Side-chain substitutions in a minibinder against the toxin RelE

The target was RelE from Pseudomonadota, the toxin of a bacterial toxin–antitoxin addiction module. Its binding site was a largely hydrophobic surface where the C-terminal helix lay beside strands and loops, with polar and charged residues around the rim.

Target sequence: MADSLHTVIETDIYLRSAERIMTESERMSVVDVLAADPWAGDVIPGTGGLRKVRVPLAGLGKRGGARVIACFVTERGVYLLLAYAKNDQANPTPAQAQALARLVETLF

Starting minibinder, 65 residues: MNLSEVLRELKKISRKFENGEIDSTEFARRIKRVDEENRGGLSEDELEILLFAVIEAIALFLLSI

This is the structural model for those sequences.
Amino acid sequence: MADSLHTVIETDIYLRSAERIMTESERMSVVDVLAADPWAGDVIPGTGGLRKVRVPLAGLGKRGGARVIACFVTERGVYLLLAYAKNDQANPTPAQAQALARLVETLF
Amino acid sequence: MNLSEVLRELKKISRKFENGEIDSTEFARRIKRVDEENRGGLSEDELEILLFAVIEAIALFLLSI
């Protein structure tokens, strides 16, 4: 069988943040999507490889892209780092992105 | 340092970051330094624990944004 599932690892910060903004069903769907395709999200520029996955739905279609999951892909699997509502989180500044990239570098 | 001491140091750095005593640039620098200086003395199982601790530090960084 050519199709295989990847391990999805949820950090404590991700679990707590996701519970505030996603239902259990939505969280399971996210896991299923990323287990099948760890690279489904978009790269967050300048972070050394962190990715963001948009979660459709929080009721009305207007908010379909309003929730975001930050994640990181390694040979071991996909680590889920943080879930947030788009309006509640700023994009990293260039300085923050550089600091993140240097820290992410330790994983290689 | 042994793993126990390494994890304690990472927690101390994280606590300082959460308290605003160090900024994100300094936080990243200190976490990276502790990881790099100490990984060579750890077993394979211990390295997995250290890896996860560093990943948790990255999540904390993201939470602060």
């Amino acid at each position: 069988m050519a199709d295989s599932l990847h391990t999805v690892i949820e950090t404590d910060i991700y679990l707590r943040s996701a519970e505030r903004i996603m239902t259990e069903s939505e969280r399971m769907s996210v896991v299923d999507v990323l287990a099948a395709d760890p690279w489904a999200g978009d790269v967050i520029p300048g972070t050394g490889g962190l990715r963001k996955v948009r979660v459709p739905l929080a009721g009305l279609g207007k908010r379909g892209g309003a929730r975001v999951i930050a994640c990181f892909v390694t040979e071991r699997g996909v680590y889920l780092l943080l879930a947030y509502a788009k309006n509640d989180q700023a994009n990293p500044t260039p300085a923050q992105a550089q600091a993140l990239a240097r820290l992410v570098e330790t994983l290689f | 340092m042994n793993l126990s001491e390494v994890l304690r140091e990472l927690k101390k750095i994280s606590r300082k970051f959460e308290n605003g005593e160090i900024d994100s640039t300094e936080f990243a620098r200190r976490i990276k330094r502790v990881d790099e200086e100490n990984r060579g003395g750890l077993s394979e199982d211990e390295l997995e624990i250290l890896l996860f601790a560093v990943i948790e530090a990255i999540a904390l960084f993201l939470l602060s944004i």

All structures and binding outcomes described here were computational estimates, and none was measured.

The starting binder met the site mainly through its second and third helices. Helix 2 lay against target Ala99, Leu103 and Thr106, while helix 3 presented hydrophobic side chains to target residues including Ile13, Tyr79, Leu81 and Leu100. Each design was made by substitution in the best binder so far, called the current lead, and compared with it.

A28L/R29N/L63A ranked better than the start and became the current lead. In helix 2, Leu28 kept alanine's contact with target Ala99 but reached Leu100 instead of Leu103. Binder Asn29 grazed target Ala99, whereas arginine had no stable partner, and Ala63 in helix 3 drew back from target Ile13 and Leu82. Binder Ser24 also gained a hydrogen bond to target Gln96. Helix 2 may have seated more favorably, but no single substitution could be credited.

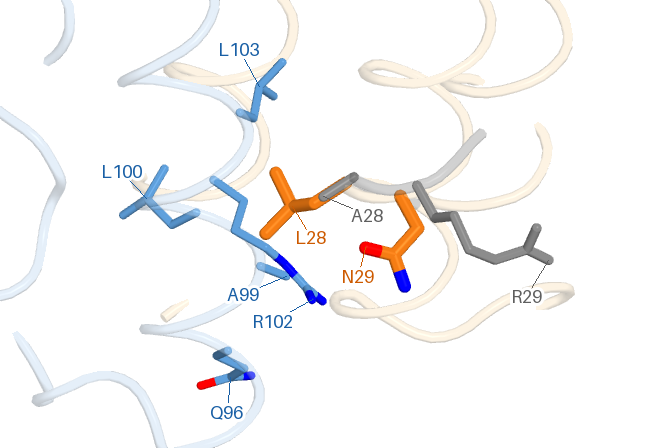
A28L and R29N near target Gln96, Ala99, Leu100 and Leu103, with old side chains in gray, new ones in orange and target residues in blue. In every panel, a dashed line is a polar contact in that particular model; the description keeps to bonds found in a majority of the models.

With F52V/V54W/E56K, all in helix 3, predicted affinity decreased sharply. Binder Phe52 had rested against target Ile9, Thr11 and Tyr79, while valine only skimmed Arg76 and Tyr79. Tryptophan at binder position 54 kept target Leu107 but traded Leu103 for Thr106. Binder Lys56 removed a like-charge pairing with target Asp12, yet lost glutamate's hydrogen bond to that residue's backbone. Lost aromatic packing, added bulk and the missing bond could each have contributed.

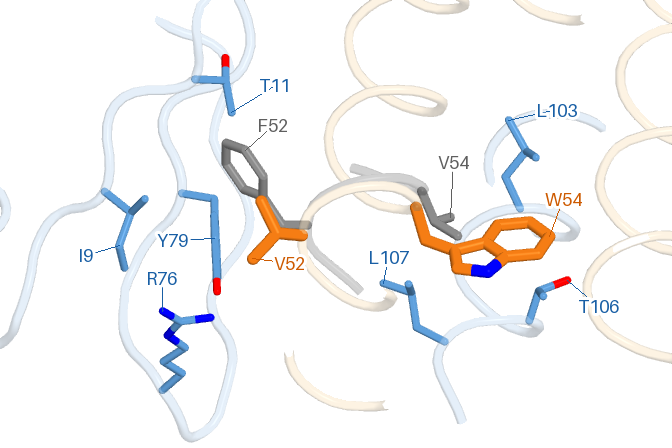
F52V and V54W with target Ile9, Thr11, Tyr79, Leu103, Thr106 and Leu107.

L28W ranked far worse than the current lead. Tryptophan retained leucine's contacts with target Ala99 and Leu100 and added Leu103. However, binder Ser24 lost its hydrogen bond to target Gln96, and binder Lys32 came away from target Arg102 and Leu103. The large ring probably disturbed the seating of helix 2, gaining local contact at its neighbors' expense.

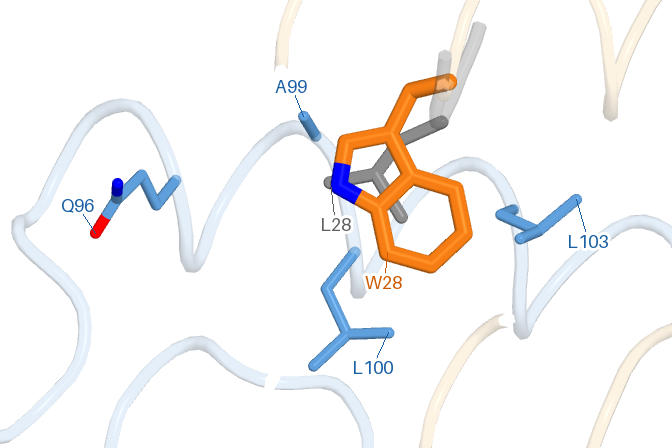
L28W beside target Gln96, Ala99, Leu100 and Leu103.

I55T left predicted binding essentially unchanged, and the current lead stayed. In helix 3, threonine touched target Phe72, Tyr79 and Leu81 just as isoleucine had, although binder Phe52 and Ile58 lost some packing. Both side chains branch at the beta carbon, which may have let the smaller, more polar one serve.

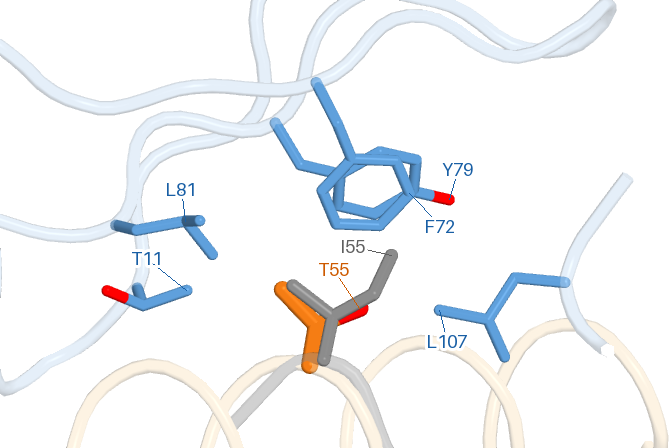
I55T among target Phe72, Tyr79 and Leu81.

L51K also ranked about level with the current lead and was not kept. Leucine, early in helix 3, had leaned on target Tyr79 and Leu107, which lysine only brushed. Nearby packing rearranged, with binder Ile55 and Ile58 leaving target Leu81 and reaching Leu107 and Val104, respectively. The position was probably exposed enough for a charge to remain in water.

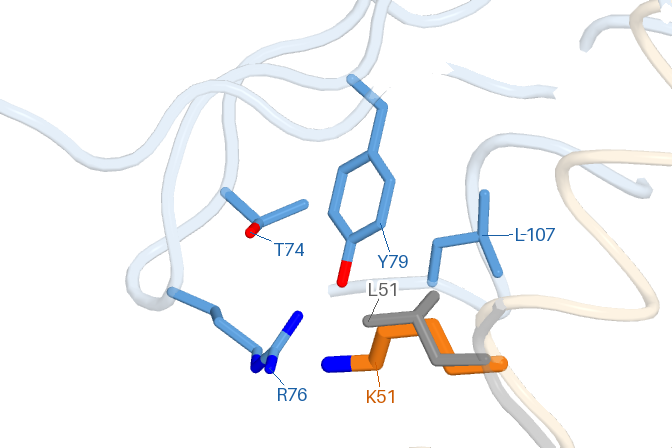
L51K near target Arg76, Tyr79 and Leu107.

The I65R design was predicted to bind much more weakly. The binder's terminal isoleucine had sat against target Pro92, whereas arginine found no lasting partner. The binder shifted on the target, and its Ile55, Ile58 and Phe61 lost contact with target Phe72, Leu81 and Leu100, respectively. This suggested that a nonpolar contact at the tip helped hold all of helix 3 in place.

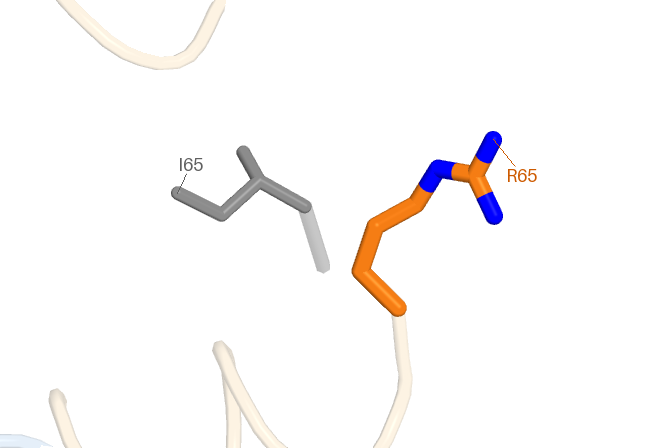
I65R, with the old binder laid onto the new pose.

Predicted binding was reduced by I31M/R39P/L51S. Methionine in helix 2 preserved isoleucine's contact with target Leu103. In the following loop, proline could not replace the hydrogen bond from binder Arg39 to the backbone of target Thr106. Binder Ser51 lost target Tyr79 and scarcely reached Leu107. Since lysine had been tolerated at position 51, the loop substitution was a plausible cause, though it was not tested alone.

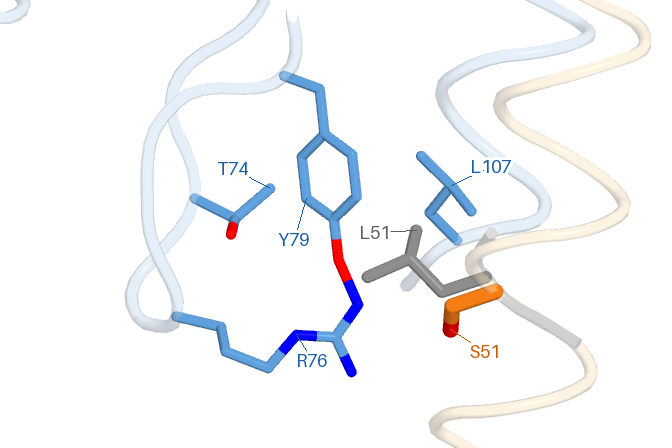
L51S near target Arg76, Tyr79 and Leu107.

V54M/I55F/L60V made little difference to predicted affinity and was not carried forward. Binder Phe55 kept isoleucine's partners and spread onto target Thr74, Leu107 and Phe108. Binder Met54 held target Leu107 but lost Leu103, and binder Val60 met target Ile13 as leucine had. Some packing was lost elsewhere along helix 3, perhaps offsetting the ring's wider reach.

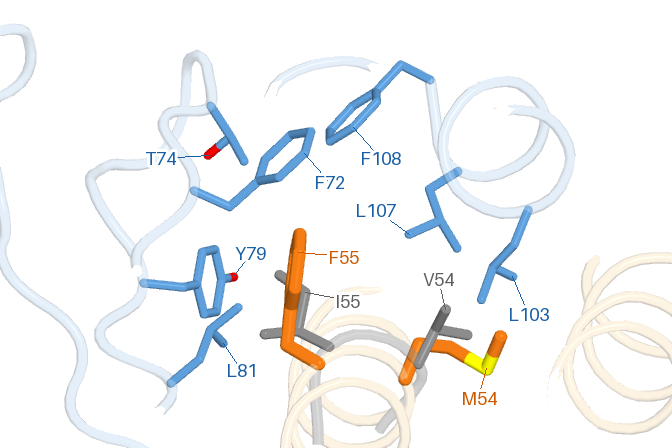
I55F and V54M with target Phe72, Thr74, Tyr79, Leu81, Leu103, Leu107 and Phe108.

After A63I, the ranking was about the same, so alanine stayed. Isoleucine restored the packing against target Ile13 and Leu82 that the starting leucine had made and alanine had mostly given up. Hydrophobic bulk at this spot near the end of helix 3 therefore appeared optional.

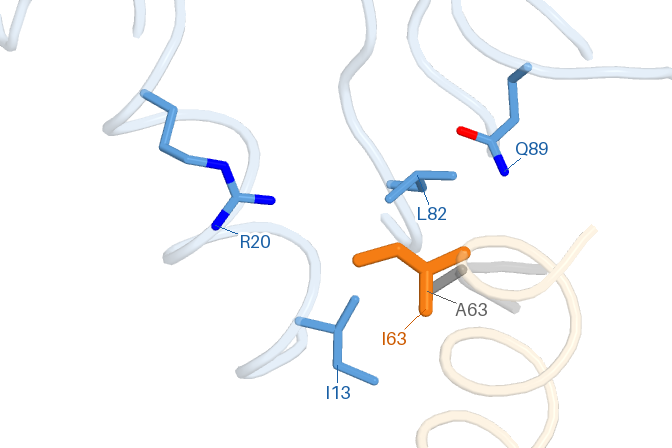
A63I beside target Ile13, Arg20, Leu82 and Gln89.

D35V was expected to enhance affinity, and this design became the current lead. Both aspartate and valine, in helix 2, made only glancing contact with target Thr106 and Leu107, and no new contacts appeared to explain the gain. One possibility was that an uncharged side chain cost less to place beside the target's hydrophobic surface than a carboxylate, which prefers to stay hydrated.

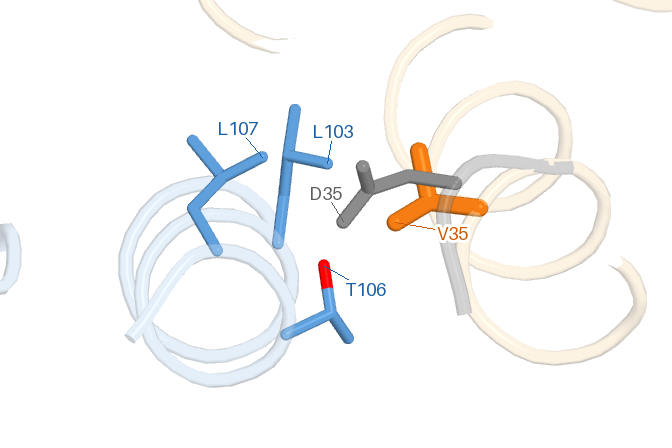
D35V near target Leu103, Thr106 and Leu107.

I58R ranked far below the new lead. Isoleucine, in the middle of helix 3, had nestled among target Leu81, Leu100 and Leu103. With arginine, the binder could not be placed reliably, so its new contacts were unknown. A long, charged side chain was probably incompatible with this leucine cluster, which offered nothing to balance a buried charge.

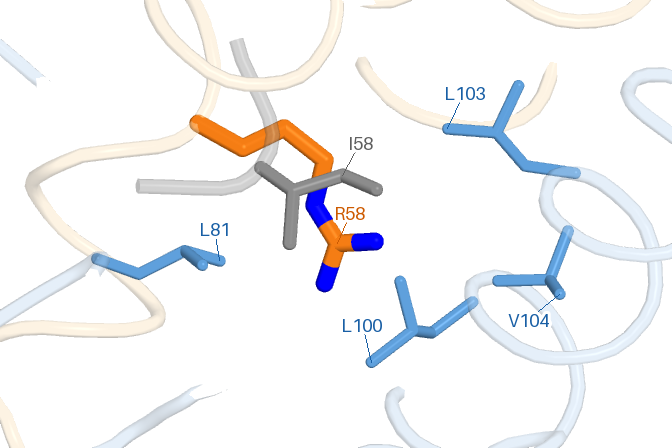
I58R laid onto the earlier design's pose, with target Leu81, Leu100, Leu103 and Val104.

Predicted affinity decreased with F61V. Phenylalanine, late in helix 3, had reached target Pro92 and Gln96, while valine made no persistent contact. Binder Ile55 and Ile58 also slipped off target Leu81, though they found other partners. Valine was hydrophobic but apparently too short to span the gap.

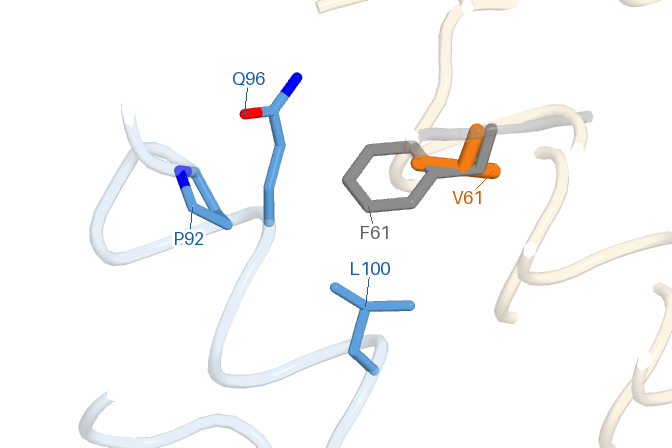
F61V with target Pro92, Gln96 and Leu100.

For E36D/A59V/F61L, predicted binding was greatly reduced, and no dependable bound arrangement emerged. In the current lead, binder Glu36 had touched target Thr106, binder Ala59 had fitted against target Ile13 and Leu81, and binder Phe61 had met target Pro92 and Gln96. Valine may have crowded a space suited to alanine, while aspartate and leucine may have fallen short of their partners. These effects could not be separated.

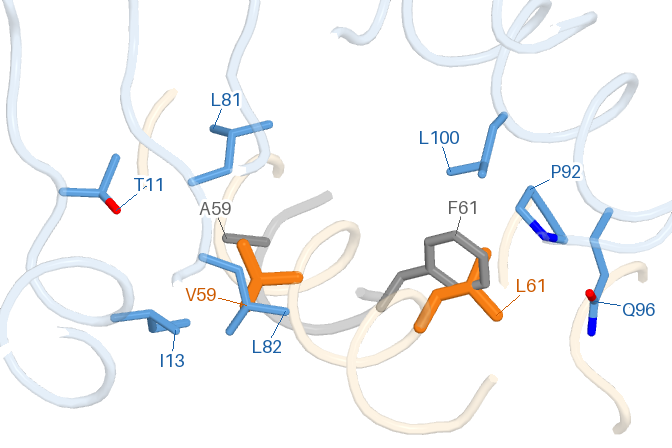
A59V and F61L with target Ile13, Leu81, Pro92, Gln96 and Leu100.

I55F/I58H/F61Y likewise ranked far worse, leaving the binder's placement uncertain. The replaced helix 3 residues had together covered target Tyr79, Leu81, Pro92, Gln96, Leu100 and Leu103. Binder Phe55 had been tolerated in an earlier combination, so suspicion fell on the polar histidine facing the target's leucines, consistent with I58R. The added hydroxyl of binder Tyr61 could also have contributed.

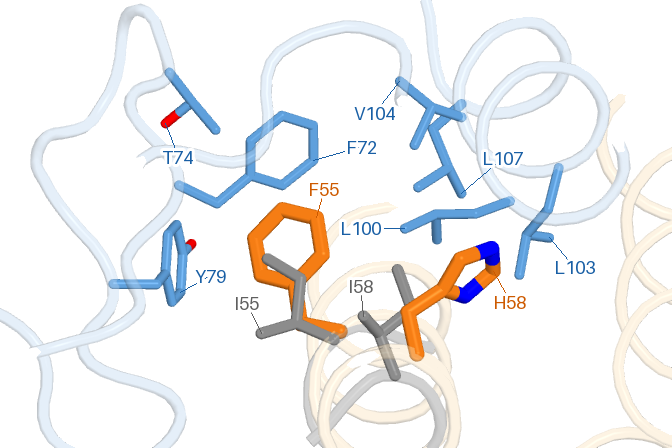
I55F and I58H laid onto the earlier design's pose, with target Phe72, Tyr79, Leu100, Leu103 and Val104.

S24P/V35T/E48A was predicted to bind more tightly and became the current lead. Near the start of helix 2, where proline is often well accommodated, Pro24 packed against target Gln96 in place of serine's hydrogen bond. Binder Thr35, uncharged like valine, grazed target Thr106 but no longer Leu107. In helix 3, Ala48 gave up glutamate's salt bridge to target Arg76, and binder Glu44 formed one instead. The proline or the relocated bridge may have helped, but neither was isolated.

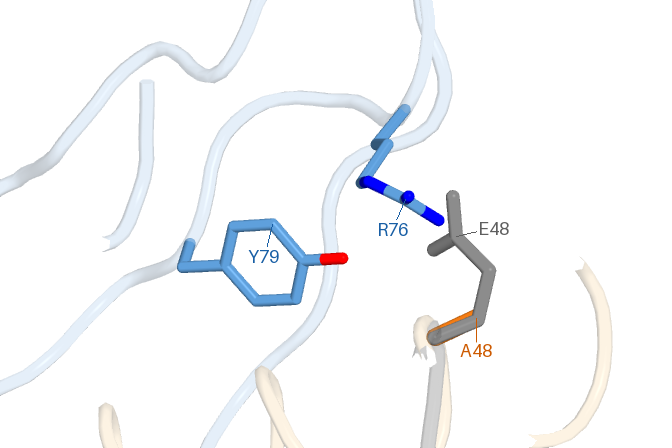
E48A beside target Arg76 and Tyr79.

E44K/L51M/F61V was expected to reduce affinity substantially. Lysine at binder position 44 reversed the charge and lost the salt bridge to target Arg76. Binder Met51 kept target Leu107 but lost Arg76, and binder Val61 only brushed target Leu100, where phenylalanine had engaged both Gln96 and Leu100. F61V had already ranked worse alone, and the broken bridge plausibly added to the cost.

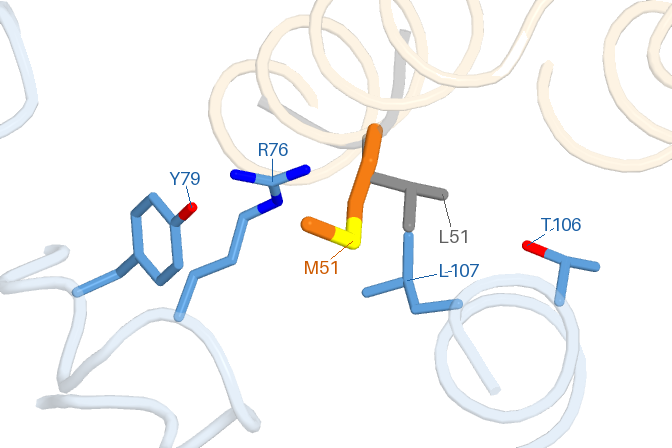
L51M near target Arg76, Tyr79 and Leu107.

With T25S/L28A/L60I, predicted binding was about unchanged, and the current lead stood. Binder Ser25, like threonine, only skimmed the target helix, and binder Ile60 kept leucine's contact with target Ile13. Binder Ala28 held target Ala99 and switched from Leu100 back to Leu103. Binder Asn29 gained a hydrogen bond to target Arg102, and binder Lys32 a salt bridge to target Glu105. Leucine at position 28 thus seemed dispensable in this setting, perhaps because those polar contacts compensated.

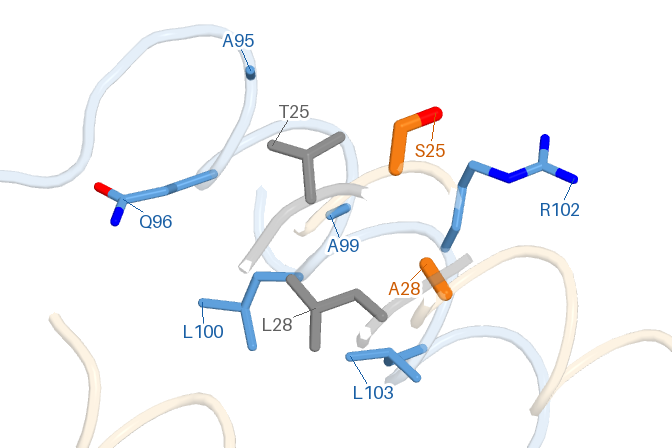
L28A and T25S with target Ala95, Gln96, Ala99, Leu100, Arg102 and Leu103.

The best design overall was S24P/A28L/R29N/D35T/E48A/L63A, written relative to the start. It ranked far better than the starting binder, and its interface was predicted with confidence.

Final sequence: MNLSEVLRELKKISRKFENGEIDPTEFLNRIKRVTEENRGGLSEDELAILLFAVIEAIALFLASI

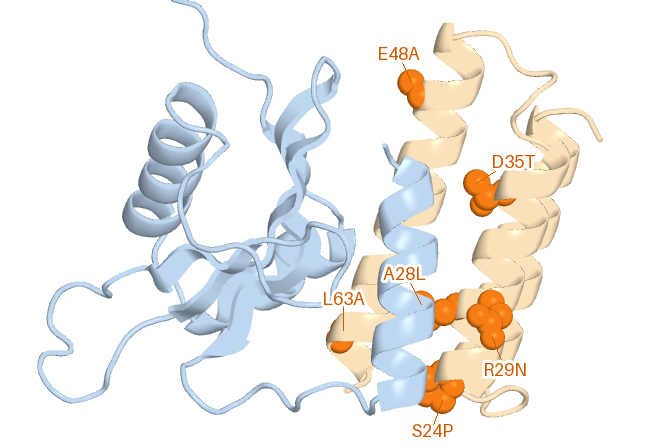
The final complex, with the target in pale blue, the binder in pale orange and side chains that differ from the start as orange spheres.

Taken together, the predictions favored a binder whose helix 3 carried a closely fitted hydrophobic face. The clearest preferences were for nonpolar Ile58 among the target's leucines, aromatic Phe61 reaching target Gln96 and Leu100, and nonpolar Ile65 against target Pro92. Evidence from combined substitutions also supported keeping the binder's aromatic Phe52 and small Ala59, along with Arg39 bonded to the backbone of target Thr106 and an acidic partner, here Glu44, for target Arg76.

On helix 2, the predictions favored an uncharged residue at position 35 and alanine or leucine at 28, and they accommodated proline at 24. Binder positions 51, 55, 60 and 63 allowed some variety. The changes to avoid were charge at 58 or 65, a short side chain at 61, and tryptophan at 28, where extra local contact came with much weaker predicted binding.